Client: The target is a NadR/Ttd14 AAA domain-containing protein from Alphaproteobacteria.

Target sequence: MTCNTPLRVVLIGAESTGKTTLCIELARHYKTIWVAEYGRELWEEKLAAQSLKGGDIPEWTDEDFIHIAKEQQRRENEAAGRANAVLFADTNAFATATWYERYAGKRHPEVDAIGNADKVDLYLIPTPEVPFVQDGVRDGEKIRGWMHDRFVELIEHAGVPYTLITGPWEGRVEQAVAAIDALLARCESAPTA

Starting minibinder: HKMKKATIVLKKDEDGEWMVVAVKKEDKPDQERNPDELGGTMATILDLRDNGYDPKLEFLEDN

Consultant: None of these binders has been made or assayed, so every structure and outcome is a prediction.

Client: What does R33E, in a binder loop, do?

Consultant: It ranks about level with the starting design, which stays the template, meaning the best design so far. Arginine forms a salt bridge with target D139, rests on R138 and hydrogen-bonds to the V137 backbone. Glutamate gives these up and puts a like charge near D139, so those contacts appear dispensable.

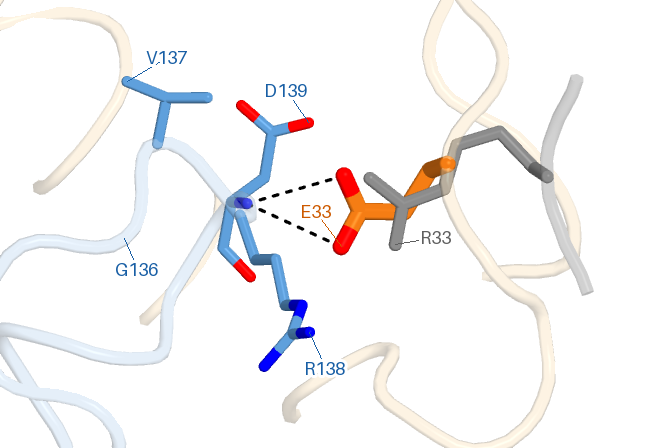
R33E near target V137, R138 and D139, with the old side chain gray, the new one orange and target residues blue. Only one of the repeated predictions is pictured each time, with dashes for its possible hydrogen bonds; a bond that most other predictions lack is treated as absent in the text.

Client: And I45L, in the binder's helix?

Consultant: That substitution is predicted to impair binding. Isoleucine touches target W43 and I57, whereas leucine keeps only I57, and binder M42 also loses W43. Both side chains are hydrophobic and equal in size, so the position of the branch probably matters. I45 stays.

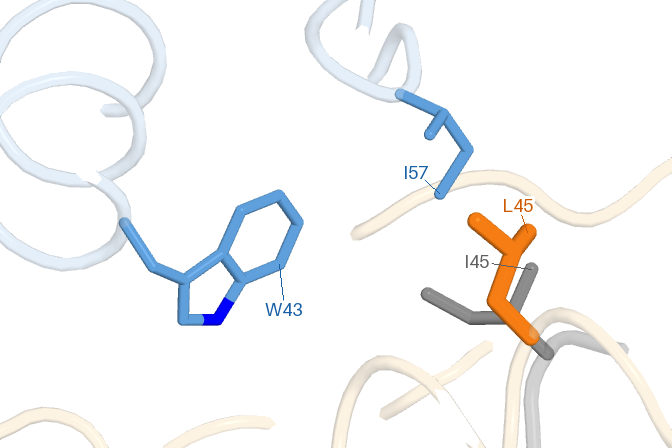
I45L beside target W43 and I57.

Client: How does the loop substitution Q31M fare?

Consultant: The ranking hardly moves, and the template is unchanged. Neither polar glutamine nor the greasier methionine makes a lasting contact with the target here.

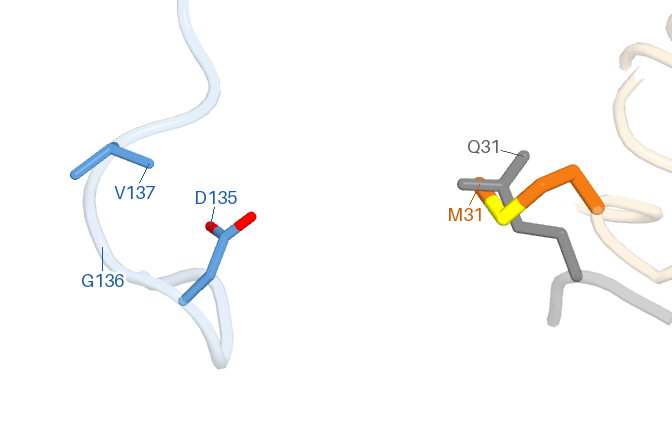
Q31M with target D135, G136 and V137.

Client: What about N51D in the helix?

Consultant: It performs much like the template and is not kept. Asparagine only grazes target K142, while aspartate forms a salt bridge with it. Meanwhile binder R33 loses its bridge to target D139. The changes may offset each other, or such ion pairs may be worth little.

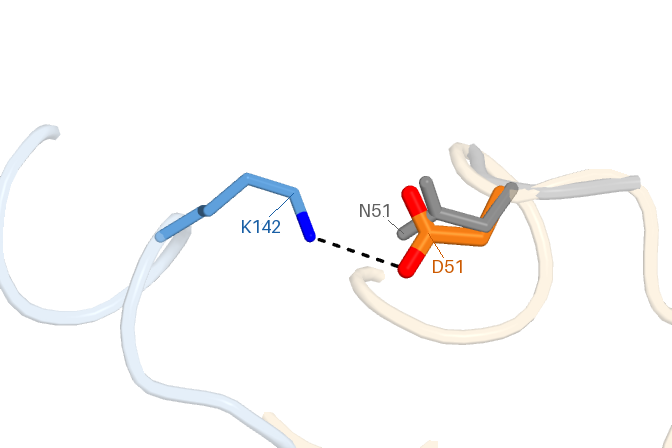
N51D next to target K142.

Client: Suppose E17Y, in the second strand, comes with T44I and D47E in the helix.

Consultant: This variant outperforms the start in silico and becomes the template. Y17 lies against target R40 and E44, giving up a salt bridge to the first and a like-charge pairing with the second. I44 settles on target D139, which threonine only brushed.

Binder D47 hydrogen-bonded to the backbone of target G140. The longer E47 bonds to the backbones of G140, E141, K142 and I143, so its extra methylene plausibly lets the carboxylate reach a run of amide groups. Still, this variant alone cannot divide the credit among the three substitutions.

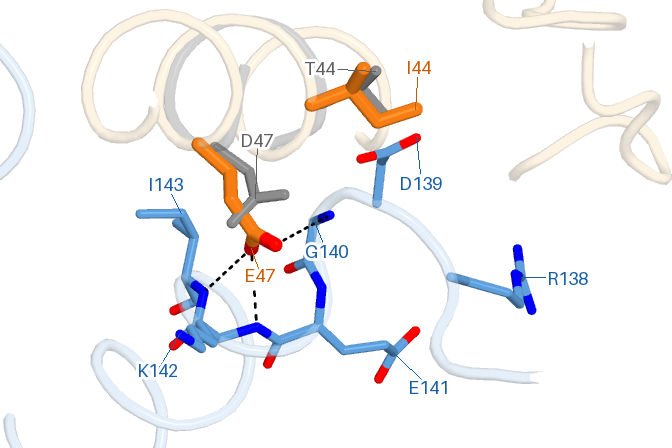
D47E and T44I along target residues R138 to I143.

Client: What happens with Y17D plus K56R and L57V in the third strand?

Consultant: The combination ranks lower and is dropped. D17 loses the contact with target R40 and brings a negative charge near E44. R56 preserves lysine's salt bridge to target D56. V57 keeps the backbone hydrogen bond with target G55 but, being shorter than leucine, no longer reaches target I57. Either loss of packing could contribute.

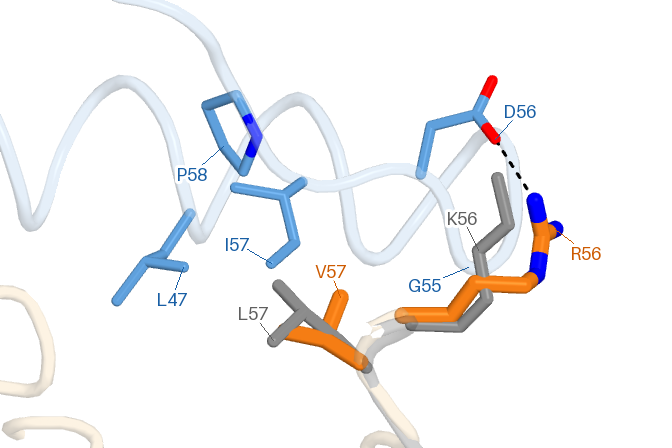
L57V and K56R by target G55, D56 and I57.

Client: How about K25A, L46Q and P55S, spread over two strands and the helix?

Consultant: Together they underperform in silico, so the template stands. A25 cannot make lysine's salt bridge to target D139. Q46 stays against target Y103 but loses leucine's hydrophobic contact with I143, while S55 sits more firmly on target I57 than proline did. The whole binder also shifts on the target, which makes any single cause hard to identify.

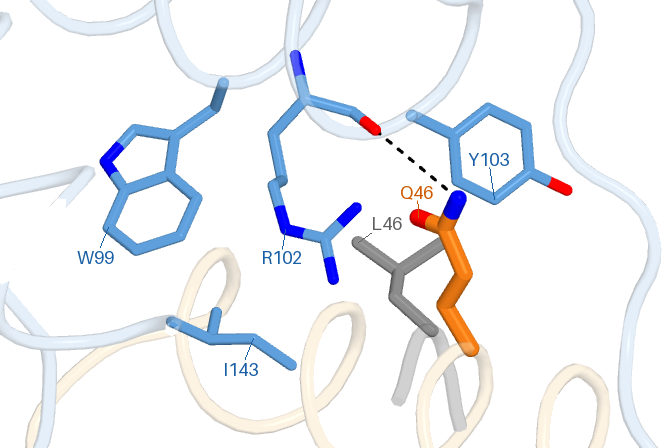
L46Q among target W99, R102, Y103 and I143.

Client: What does T41Q do in the helix?

Consultant: It is predicted to improve binding and joins the template. Threonine simply leans on target W43, whereas glutamine hydrogen-bonds to it. Tryptophan offers a polar NH as well as a hydrophobic face, and the longer amide side chain may have the reach to use it.

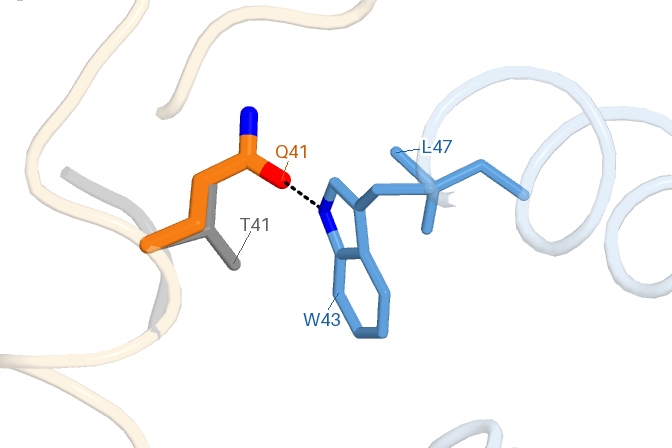
T41Q with target W43 and L47.

Client: And R33K in the loop, with L38Q in the helix and F59Y in the third strand?

Consultant: Predicted binding is about the same, and none is carried forward. K33 loses arginine's hydrogen bond to the target D139 backbone but escapes the like charge of R138. Q38 trades packing on target R40 for a backbone hydrogen bond to S16. Y59 keeps target S51 and exchanges packing on L47 and Q50 for a bond to the L47 backbone. Gains and losses may cancel.

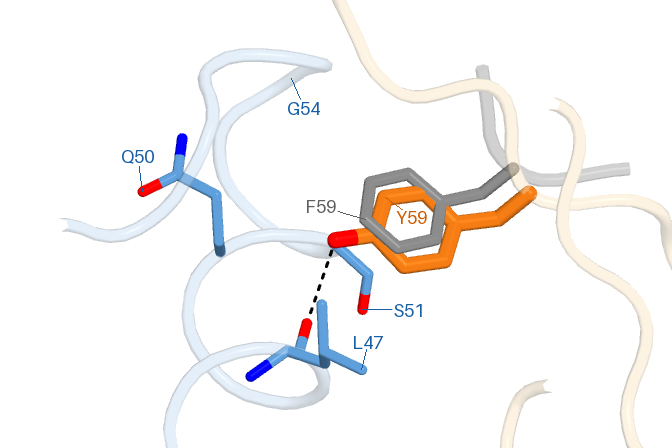
F59Y beside target L47, Q50 and S51.

Client: What if Y17E restores the original glutamate?

Consultant: It ranks alongside the template, which keeps Y17. Tyrosine's packing gives way to the earlier salt bridge with target R40 and the like charge near E44. Since this reversal costs so little, the gain from E17Y, T44I and D47E probably comes from one or both helix substitutions.

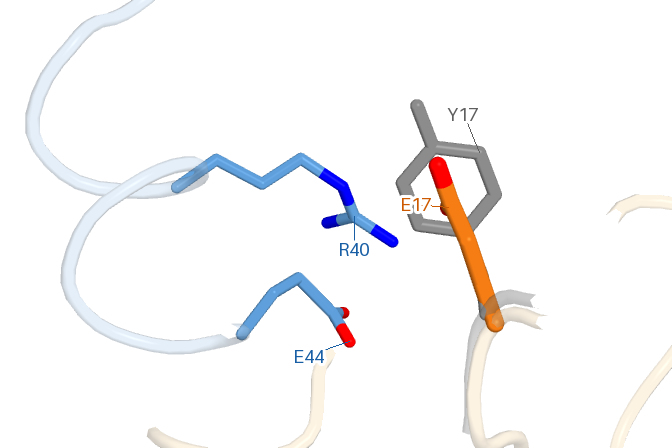
Y17E facing target R40 and E44.

Client: How does R33W compare?

Consultant: It makes no clear difference in silico, and R33 remains. Tryptophan lies against target R138 without arginine's charge repulsion. It loses the hydrogen bond to the target D139 backbone, but binder Q31 picks one up, suggesting a loop that can adapt.

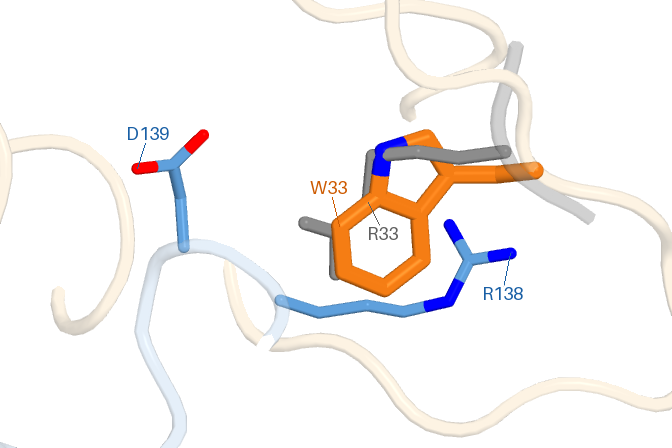
R33W near target R138 and D139.

Client: What comes of combining Y17E, R33Y and L57Q?

Consultant: That set is predicted to impair binding and is left behind. E17 again pairs with target R40, and Y33 rests on R138 while keeping the bond to the D139 backbone. Q57 retains its backbone bond with target G55 and adds a bond to the D56 backbone, but stops packing against G55. Binder F59 also loses target Q50.

Because Y17E alone is neutral and position 33 tolerates varied residues, L57Q is the likeliest cause, though it is not isolated.

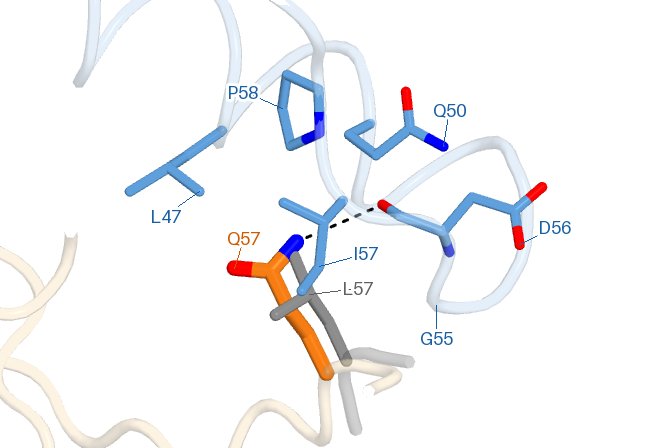
L57Q with target Q50, G55, D56 and I57.

Client: What about L10M in the first strand?

Consultant: The variant ties, roughly, with the template, so L10 stays. Leucine and methionine both just skim target L47, and the more flexible chain finds nothing new.

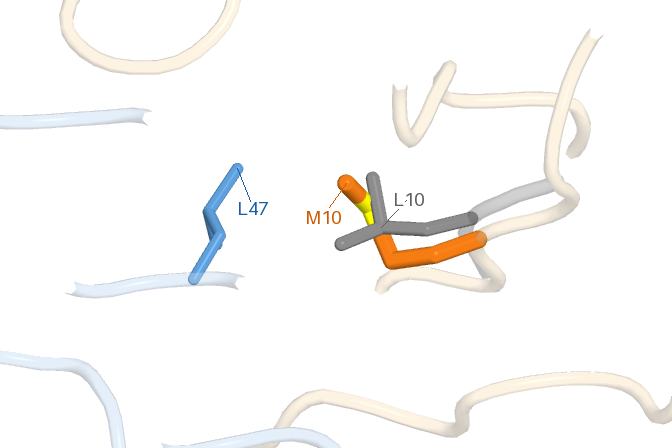
L10M near target L47.

Client: And P35V, in the loop before the helix?

Consultant: It ranks higher and becomes the template. Neither residue has a stable contact with the target, so direct contacts do not explain the gain. Elsewhere, the backbones of binder W18 and D36 gain hydrogen bonds to target R40, and binder E37 bonds to the target S16 backbone, although binder L46 loses target I143. Removing proline's ring may let the loop settle more favorably.

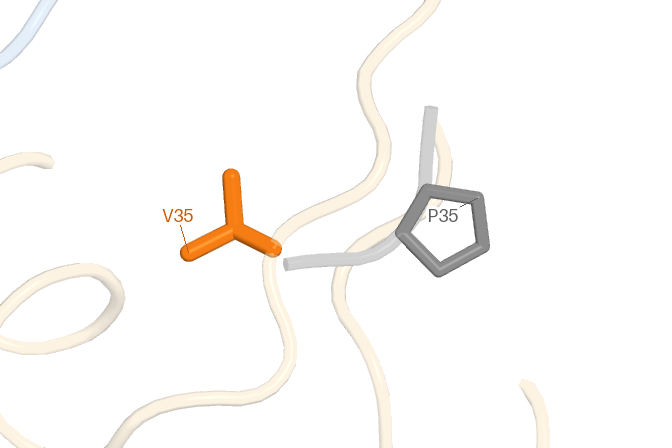
P35V, with the old binder laid onto the new pose and no target residue near enough to draw.

Client: What is the effect of Q41S?

Consultant: It underperforms by a wide margin in silico, and Q41 is retained. Serine still touches target W43 but loses the hydrogen bond, and binder M42 slips off that tryptophan too. Both serine and threonine trail glutamine here, which suggests that a short hydroxyl side chain cannot stand in for the longer amide.

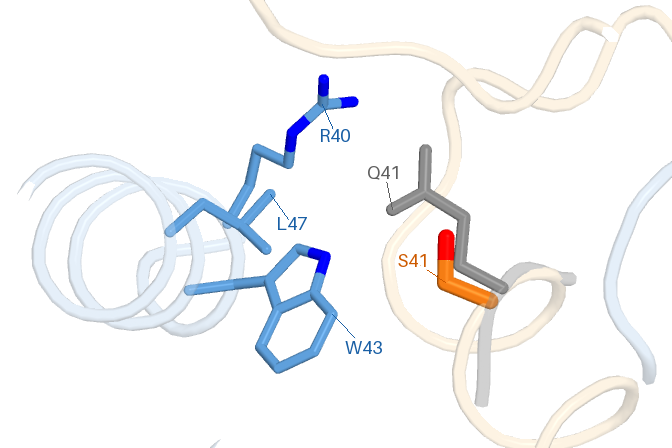
Q41S beside target R40, W43 and L47.

Client: How does Y17R fare?

Consultant: Its rank is essentially unchanged, so tyrosine stays. Arginine lies against target R40 and E44 as tyrosine does, despite sharing R40's charge. With opposite charges side by side, this patch may have little preference for either sign.

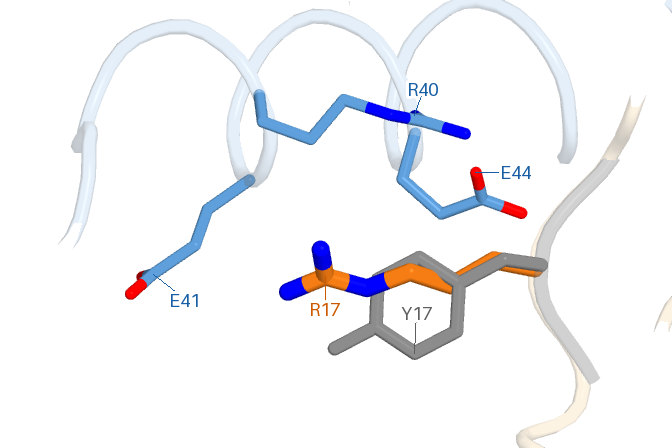
Y17R facing target R40, E41 and E44.

Client: And I8V in the first strand?

Consultant: Predicted binding holds steady, and the template keeps I8. The smaller valine loses a glancing contact with target I57, which apparently matters little, and binder R49 now leans on that residue.

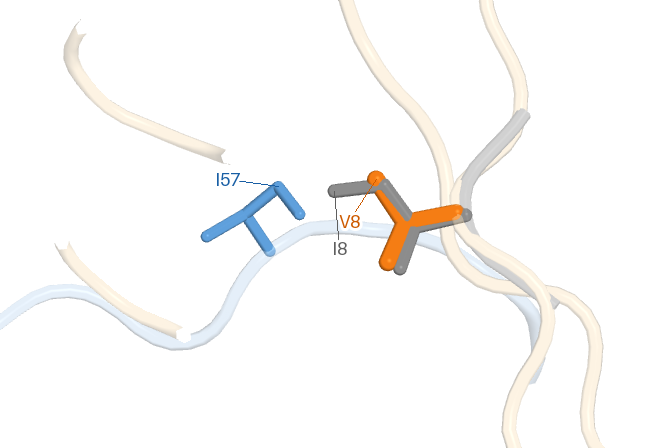
I8V near target I57.

Client: What does I44K do in the helix?

Consultant: It is predicted to impair binding severely and is not adopted. Like isoleucine, lysine rests on target D139, and it adds a hydrogen bond to that backbone, but no salt bridge forms. Its charge lies near target R138, while binder R33 loses contact with R138 and binder W18 loses its bond to target R40. Repulsion is a plausible cause: an acidic neighbor need not make lysine welcome when an arginine sits beside it.

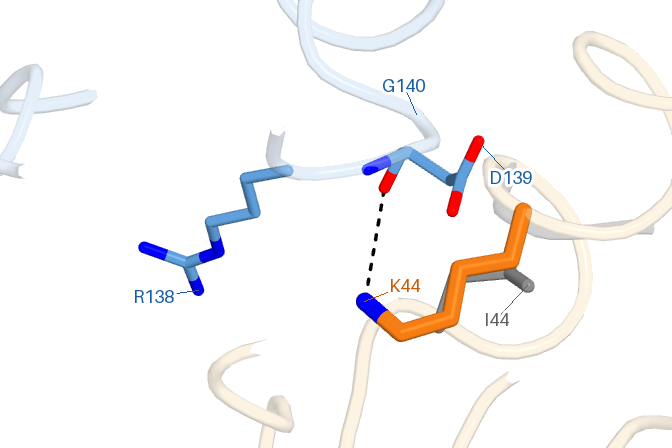
I44K with target R138, D139 and G140.

Client: Which design comes out best overall?

Consultant: The template carrying E17Y, P35V, T41Q, T44I and D47E. It ranks far higher than the start, and its interface is predicted with confidence.

Its sequence: HKMKKATIVLKKDEDGYWMVVAVKKEDKPDQERNVDELGGQMAIILELRDNGYDPKLEFLEDN

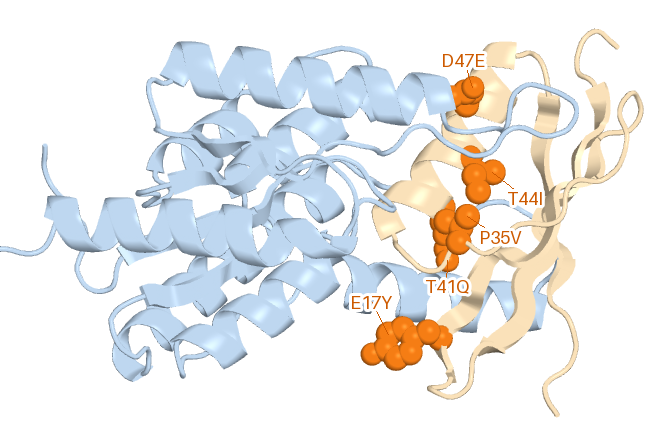
The final complex, with the target pale blue, the binder pale orange and side chains that differ from the start as orange spheres.

Client: So what does this target want from a binder?

Consultant: The predictions favor a helix fitted closely around target W43. That means glutamine at binder position 41 for the hydrogen bond, isoleucine at 45 against target W43 and I57, and a hydrophobic residue like M42 among target W43, W60, W99 and Y103, although M42 is never varied. Along the target loop and helix from D139 to I143, they favor uncharged I44 together with E47, whose carboxylate reaches the backbone.

Around that core, binder L46 rests on target Y103, and binder K25, R49, D50 and K56 form salt bridges with target D139, E59, R102 and D56 respectively, though their separate worth is unknown. Binder L57 and F59 supply hydrophobic contacts from the third strand, and both variants that replace L57 rank lower, albeit with other substitutions present. In the loop, valine is favored over proline at 35.

Binder positions 17 and 33 accept quite different side chains, and the substitutions at 8, 10, 31 and 51 change little. Above all, the predictions argue against serine at 41 and lysine at 44, and also against leucine at 45.